# Fitting a nanobody to the RNA-binding protein KhpA

How do you grip a surface that combines greasy helical side chains, positive charges, a glycine-containing loop and the edge of a β-sheet? Each calls for different chemistry, and any polar group stripped of water needs a new partner. That was the problem posed by our target, the RNA-binding protein KhpA from Clostridia.

The target sequence: MSELVLFIAKSLVDNPDAVSVETKQDGDYTVIELHVAEGDMGKVIGKQGRIAKAIRTVVKAASVRENKKYMVEIA

The starting binder, a nanobody: QVQLVESGGGLVQAGGSLRLSCAASGSVSLEDFMGWYRQAPGKQRELVAAIDGFHIILYADSVKGRFTISRDNAKNTVYLQMNSLKPGDTAVYYCNLILYAGGGEYPYWGQGTQVTVSS

Backbone model:
Amino acid sequence: MSELVLFIAKSLVDNPDAVSVETKQDGDYTVIELHVAEGDMGKVIGKQGRIAKAIRTVVKAASVRENKKYMVEIA
Amino acid sequence: QVQLVESGGGLVQAGGSLRLSCAASGSVSLEDFMGWYRQAPGKQRELVAAIDGFHIILYADSVKGRFTISRDNAKNTVYLQMNSLKPGDTAVYYCNLILYAGGGEYPYWGQGTQVTVSS
């Protein structure tokens, strides 16, 4: 799961080499911790939400398929 | 039009905690981001935290691990729990909504809430 989020983020940000991902468990949620370059943080919300939408689409599909709850934290 | 109703804030000693809340009136979709930006005197407004209705969350590096954002989708309300506050967190905190419509993104801002952290 985290590898797919990593792939999507690298495909959509301006600084793909700065992107990294980790996972942790927090209660019922599997937390995907995505790190991006500081200059790419605004793009997650901007660009008509395109980056957030791509991540959401994949995570939502995986949540249904795996019957798991996911949370994505970006920093 | 959407209106943002902010509450919380105040004066607290370093190491203390505060909780901010912000409720949106009007139609807000789960894809829209809500959160907080802050601005200290002489500085640019900066993102603190943001969350959408699907649990995609953004944090500034300076607050990660200390602040927690959460969202009640039924009430269109977001909460920012601010722990381990430092004097450098002193700023006006503005609630923000990013509404995605018509192929664009449209920001809405609250009036701002003063947070002051004394040493």
């Amino acid at each position: 799961m985290s590898e797919l989020v990593l792939f999507i983020a690298k495909s959509l940000v301006d600084n793909p080499d700065a992107v990294s991902v980790e996972t942790k468990q927090d209660g019922d949620y599997t937390v995907i911790e995505l790190h991006v370059a500081e200059g790419d943080m605004g793009k997650v919300i901007g660009k008509q939400g395109r980056i957030a939408k791509a991540i959401r689409t994949v995570v939502k599909a995986a949540s249904v398929r795996e019957n798991k709850k996911y949370m994505v934290e970006i920093a | 039009q959407v209106q943002l109703v902010e509450s919380g804030g105040g004066l607290v000693q370093a190491g203390g905690s505060l909780r901010l809340s912000c409720a949106a009136s009007g139609s807000v979709s789960l894809e829209d981001f809500m959160g907080w930006y802050r601005q200290a005197p002489g500085k640019q407004r900066e993102l603190v935290a943001a969350i959408d209705g699907f649990h995609i969350i953004l944090y500034a590096d300076s607050v990660k691990g200390r602040f927690t954002i959460s969202r009640d989708n039924a009430k269109n309300t977001v909460y920012l729990q601010m722990n381990s506050l430092k004097p450098g967190d002193t700023a006006v905190y503005y609630c923000n909504l990013i509404l995605y419509a018509g192929g664009g993104e449209y920001p809405y801002w609250g009036q701002g809430t003063q947070v002051t952290v004394s040493s």

Every structure and binding effect here was computed, and none was measured. Residues are numbered sequentially along each chain, not by an antibody scheme.

## Step 1: Binder position 54

We began in CDR2 with glutamate in place of Phe54, and the calculation favored it. The phenylalanine had rested against target Arg56. Glutamate kept that contact and added a salt bridge to target Lys60, so matching the helix's positive charge probably helped. Next door, binder His55 left target Tyr29 and Met71 for Val59 and the backbone of Tyr70. This design became the current lead.

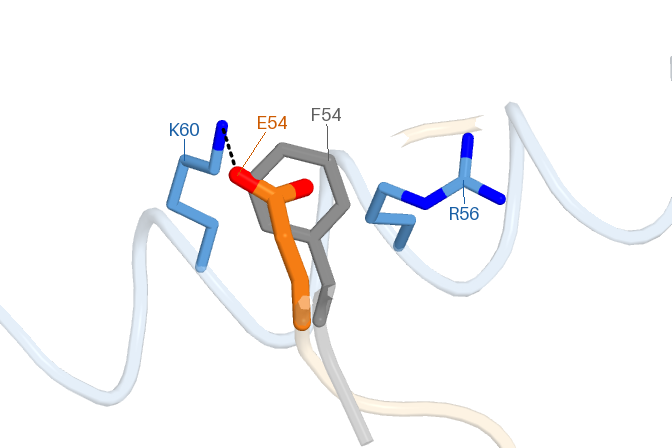
Glutamate (new, orange) in place of binder Phe54 (old, gray), with target Arg56 and Lys60 in blue. Each close-up shows one of several predicted models, with close polar atoms joined by dashes; the discussion ignores those that don't recur across predictions.

## Step 2: Binder positions 50, 57 and 103

Serine in place of Ala50, glycine in place of Ile57 and threonine in place of Gly103 were together computed to be unfavorable. Gly57 kept the backbone hydrogen bonds to the target strand but lost the packing against its Met71 and Glu73. Thr103 gave up a hydrogen bond to target Gln48, while position 50 still only grazed target Ile45. Binder Tyr59 and Lys64 regained contact with target Glu73, apparently too little compensation. The edits were dropped.

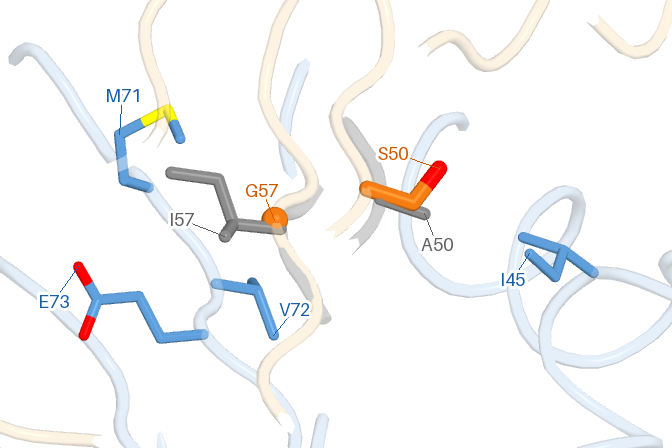
Glycine in place of Ile57 and serine in place of Ala50, with target Ile45, Met71 and Glu73.

## Step 3: Binder position 59

Asparagine in place of Tyr59, in CDR2, was predicted to be harmful and was not kept. Either residue hydrogen-bonded to target Ile74, backbone to backbone, so the contacts did not explain the result. Asparagine's weaker preference for β-strands may have contributed.

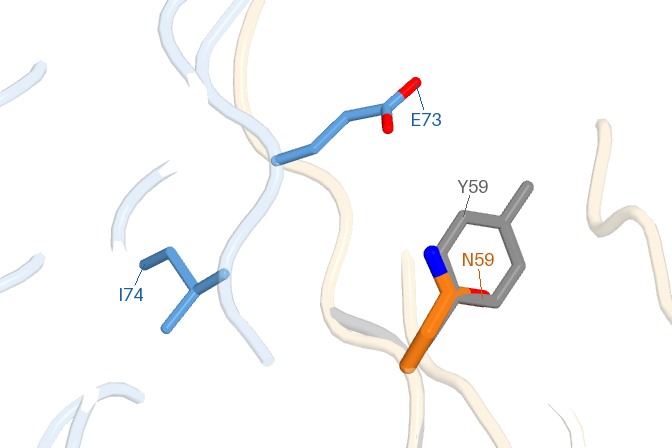
Asparagine in place of Tyr59, beside target Glu73 and Ile74.

## Step 4: Binder position 33

In CDR1, glycine in place of Phe33 was strongly disfavored by the calculation. The ring had covered Ile45 and Ala52 on the target's helices, and without it no reliable binding arrangement emerged. Glycine probably left a hollow over that hydrophobic patch and may have loosened the binder's backbone. Phe33 stayed.

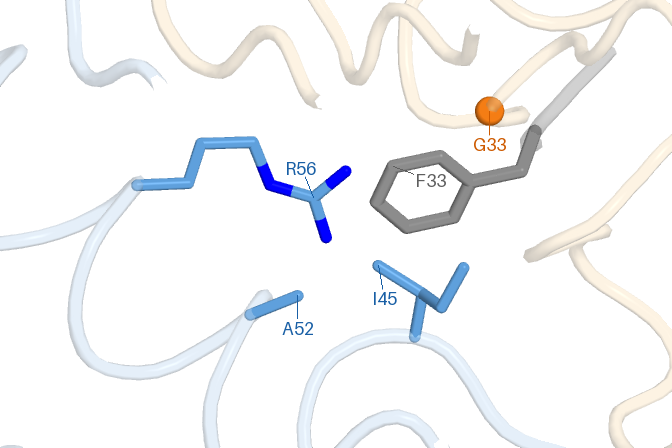
Glycine in place of Phe33, with target Ile45, Ala52 and Arg56.

## Step 5: Binder positions 55, 103 and 105

Isoleucine in place of His55, aspartate in place of Gly103 and glutamine in place of Glu105 were jointly predicted to stabilize the complex. Binder Ile55 lost histidine's hydrogen bond to target Tyr70, but lay against target Arg56 and Met71 as well as Val59. In CDR3, Asp103 preserved the backbone bond to target Gln48, and Gln105 added a hydrogen bond to the backbone of target Lys47. Either the broader packing or the closer hold on the loop could have been responsible. All three edits joined Glu54 in the current lead.

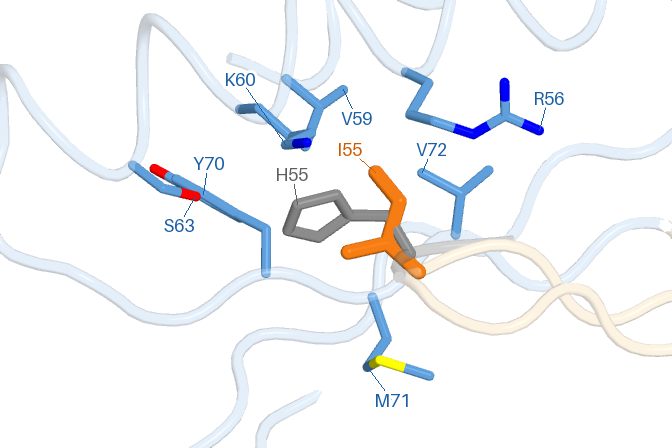
Isoleucine in place of His55, among target Arg56, Val59, Tyr70 and Met71.

## Step 6: Binder positions 54, 55 and 57

Next came glutamine in place of Glu54, valine in place of Ile55 and phenylalanine in place of Ile57, a set computed to be highly unfavorable. In the current lead, Glu54 formed salt bridges with target Arg56 and Lys60, and the isoleucines leaned on target Met71. The variant could not be placed with confidence, so lost charge and altered shape were only suspects. It was set aside.

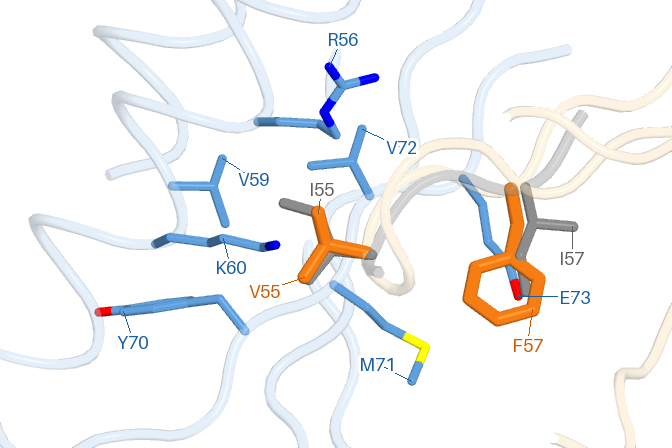
Valine in place of binder Ile55 and phenylalanine in place of Ile57, with target Arg56, Val59 and Met71.

## Step 7: Binder position 55

Methionine in place of Ile55 was predicted to be harmless, with no clear gain. It retained the contacts with target Arg56, Val59 and Met71 and the backbone bond to Val72, and also reached target Lys60. Perhaps the cost of ordering a more flexible side chain offset the extra reach. The current lead kept isoleucine.

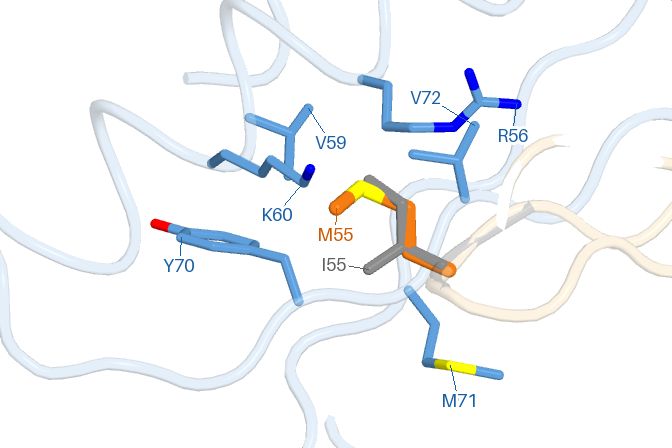
Methionine in place of binder Ile55, near target Arg56, Val59, Lys60 and Met71.

## Step 8: Binder positions 54, 55 and 99

Tyrosine in place of Glu54, arginine in place of Ile55 and lysine in place of Leu99 were predicted to destabilize the complex greatly. Tyr54 still touched target Arg56, but the salt bridges were gone. Arg55 left target Arg56 and Val59 for Tyr29, and binder Ile57 slipped off target Met71. Position 99 had no consistent partner before or after. Making the binder more positive beside a basic helix plausibly hurt, though no edit was isolated. None was retained.

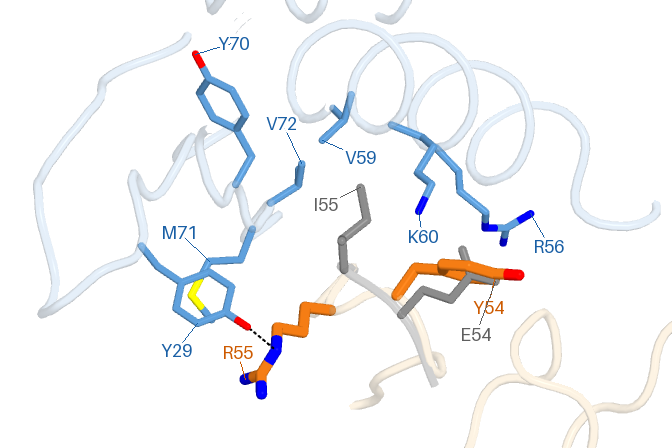
Arginine in place of binder Ile55 and tyrosine in place of Glu54, with target Tyr29, Arg56 and Lys60.

## Step 9: Binder positions 50, 100 and 105

Phenylalanine in place of Ala50, glutamate in place of Tyr100 and tyrosine in place of Gln105 were heavily disfavored by the calculation. Tyr100 had lain across target Ile45, Gln48 and Gly49 and bonded to the Ile45 backbone. Glutamate traded all that for a salt bridge to target Lys53. Tyr105 rested on the target loop without glutamine's hydrogen bonds. New packing, of binder Phe50 on target Ile45 and binder Leu58 on target Ile74, seemingly could not repay those losses. The current lead stood.

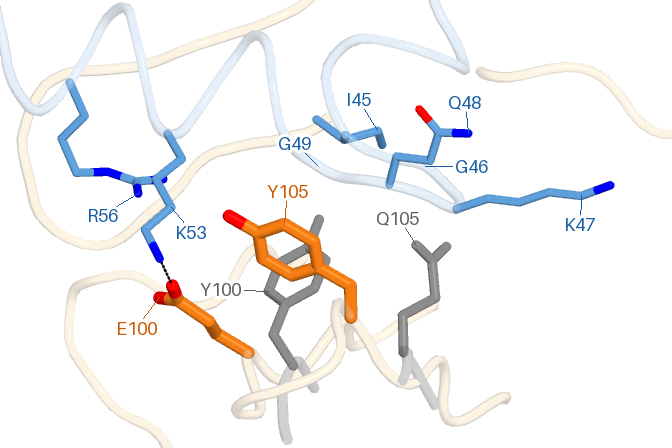
Tyrosine in place of Gln105 and glutamate in place of Tyr100, with target Ile45 through Gly49 and Lys53.

## Step 10: Binder positions 57, 59 and 103

With valine in place of Ile57, serine in place of Tyr59 and threonine in place of Asp103, the change was predicted to be very harmful. Ile57 and Tyr59 had paired with the target strand at Val72 and Ile74, while the Asp103 backbone bonded to target Gln48. The new complex was too uncertain to show which edit mattered, and the set was discarded.

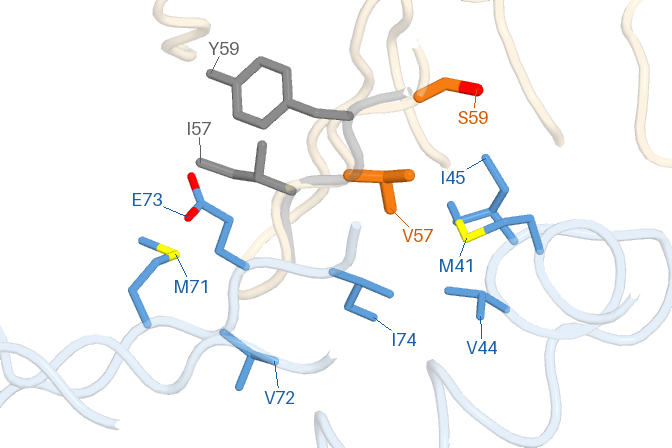
Valine in place of Ile57 and serine in place of Tyr59, along target Met71 through Ile74.

## Step 11: Binder positions 56, 58 and 59

Phenylalanine in place of Ile56, tyrosine in place of Leu58 and isoleucine in place of Tyr59 were computed to be strongly unfavorable. Ile56 had nestled against target Ala52 and Arg56, and Leu58 against target Met41, Val44 and Ile45. Rings may have been too bulky there, or losing Tyr59 may have sufficed. No trustworthy structure was available to decide, and nothing was carried forward.

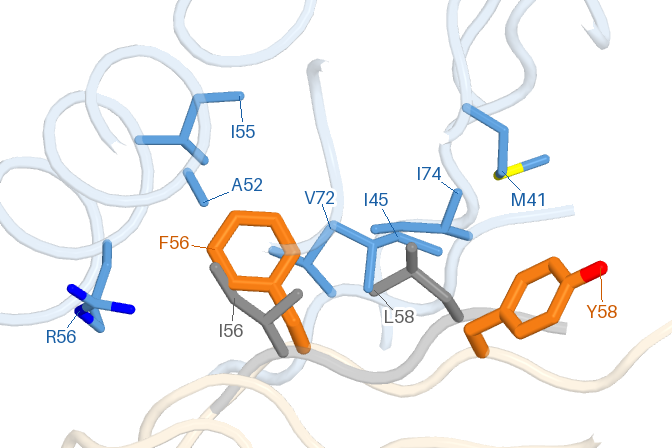
Phenylalanine in place of Ile56 and tyrosine in place of Leu58, with target Met41, Ile45, Ala52 and Arg56.

## Step 12: Binder position 57

On its own, valine in place of Ile57 was computed to be roughly neutral. Also β-branched, it maintained the backbone bonds to target Val72 and Ile74, while its side chain met target Glu73 instead of Met71. That suggested the trouble in step 10 involved the other edits. Isoleucine remained.

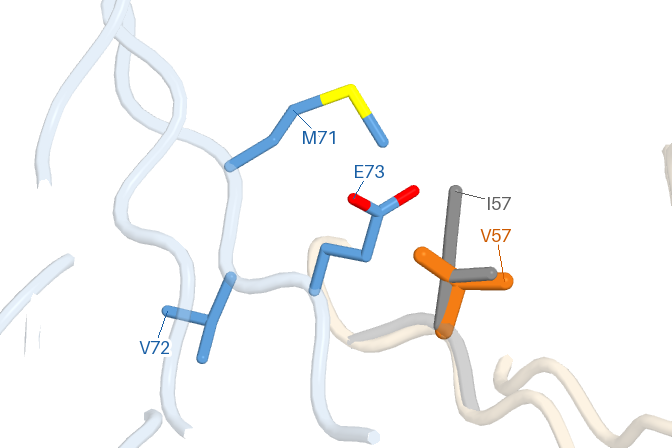
Valine in place of Ile57, beside target Met71, Val72 and Glu73.

## Step 13: Binder position 59

Glutamate in place of Tyr59 was predicted to destabilize the complex severely. Tyrosine had made a backbone bond to target Ile74, whereas the variant found no convincing position on the target. Repulsion from target Glu73 was conceivable, but neutral asparagine had also fared poorly, which pointed to the loss of tyrosine itself. The edit was rejected.

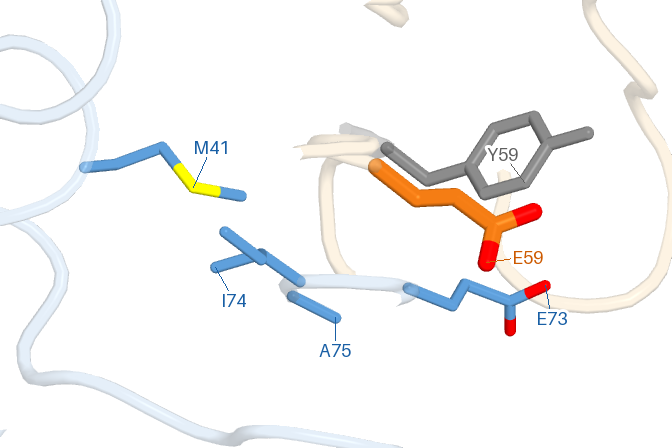
Glutamate in place of Tyr59, overlaid on the earlier design's pose, with target Met41, Glu73, Ile74 and Ala75.

## Step 14: Binder position 59

Leucine in place of Tyr59 was sharply disfavored by the calculation. Again the pairing with target Ile74 gave way to an unreliable model, so hydrophobicity alone seemed insufficient. A backbone bond could not explain this selectivity. The ring, which had touched target Glu73 in the starting design, may have helped to brace the binder's strand. Tyrosine was kept.

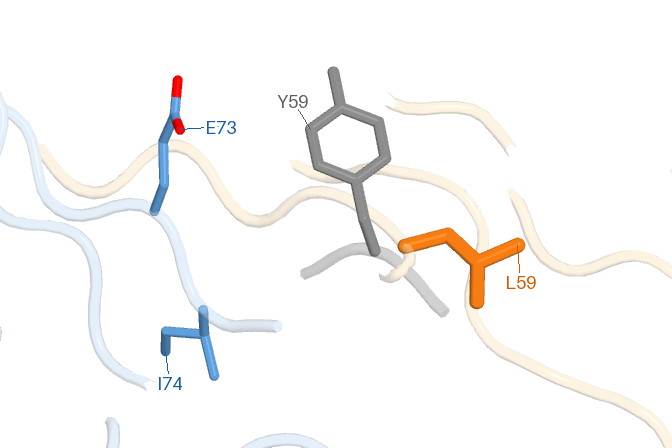
Leucine in place of Tyr59, near target Glu73 and Ile74.

## Step 15: Binder position 31

Lysine in place of Glu31, a charge reversal in CDR1, was predicted to be neither helpful nor harmful. Glu31 had started with a salt bridge to target Arg56, but in the current lead it merely lay against that residue, and lysine only brushed it. With binder Glu54 engaging the arginine, this charge was probably dispensable. The current lead was unchanged.

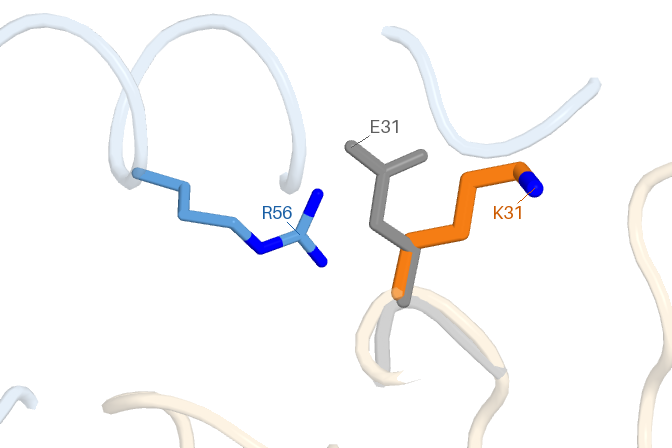
Lysine in place of Glu31, with target Arg56.

## Step 16: Binder position 98

Threonine in place of Ile98, in CDR3, was computed to be favorable and was adopted. Each residue sat against target Ile45, so the contacts offered no clear reason. Threonine may have preserved the useful branched shape while easing crowding or exposing less nonpolar surface.

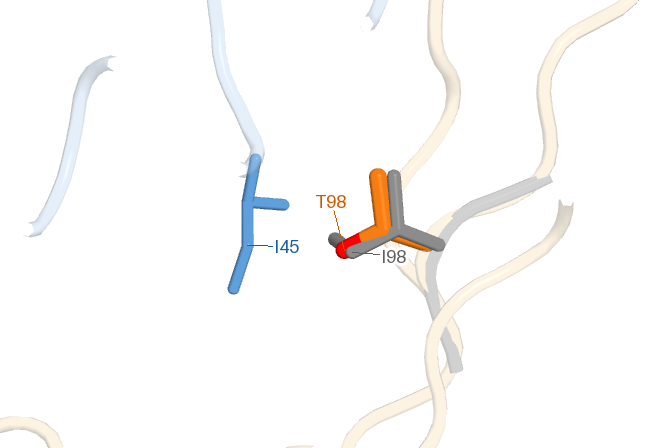
Threonine in place of Ile98, beside target Ile45.

## What the predictions favored

The best design overall carried Glu54, Ile55, Thr98, Asp103 and Gln105. The calculation strongly favored it over the starting nanobody, and its interface was modelled with confidence.

Its sequence: QVQLVESGGGLVQAGGSLRLSCAASGSVSLEDFMGWYRQAPGKQRELVAAIDGEIIILYADSVKGRFTISRDNAKNTVYLQMNSLKPGDTAVYYCNLTLYAGDGQYPYWGQGTQVTVSS

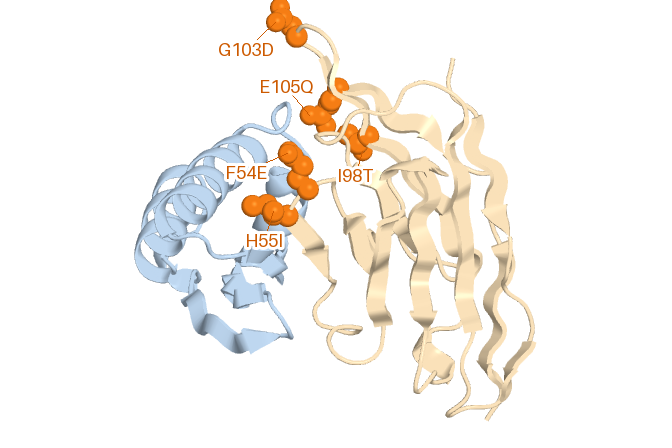
The final complex, with the target pale blue, the binder pale orange and side chains that differ from the start as orange spheres.

So what did KhpA want? The predictions favored a CDR2 that extended the target's sheet, with the backbone of binder positions 55, 57 and 59 bonded to target Val72 and Ile74. Isoleucine or methionine suited position 55, and isoleucine or valine suited 57, but nothing tried matched tyrosine at 59.

Over the target's hydrophobic helical patch, they favored the binder's aromatic Phe33, aliphatic Ile56 and Leu58, and the smaller Thr98. Charges were met in kind by their opposites: binder Asp52 and Glu54 faced the target helix bearing Arg56 and Lys60, and binder Lys64 faced target Glu73. The target's loop was held by hydrogen bonds from binder Tyr100, Gln105 and the backbone of position 103.

The clearest computed warnings were against stripping the side chain from binder Phe33 or replacing Tyr59. Less certainly, because the edits came in groups, the predictions argued against losing the acid at binder position 54, placing arginine at 55 or glycine at 57, putting rings at 56 and 58, or giving up CDR3's hydrogen bonds to the loop.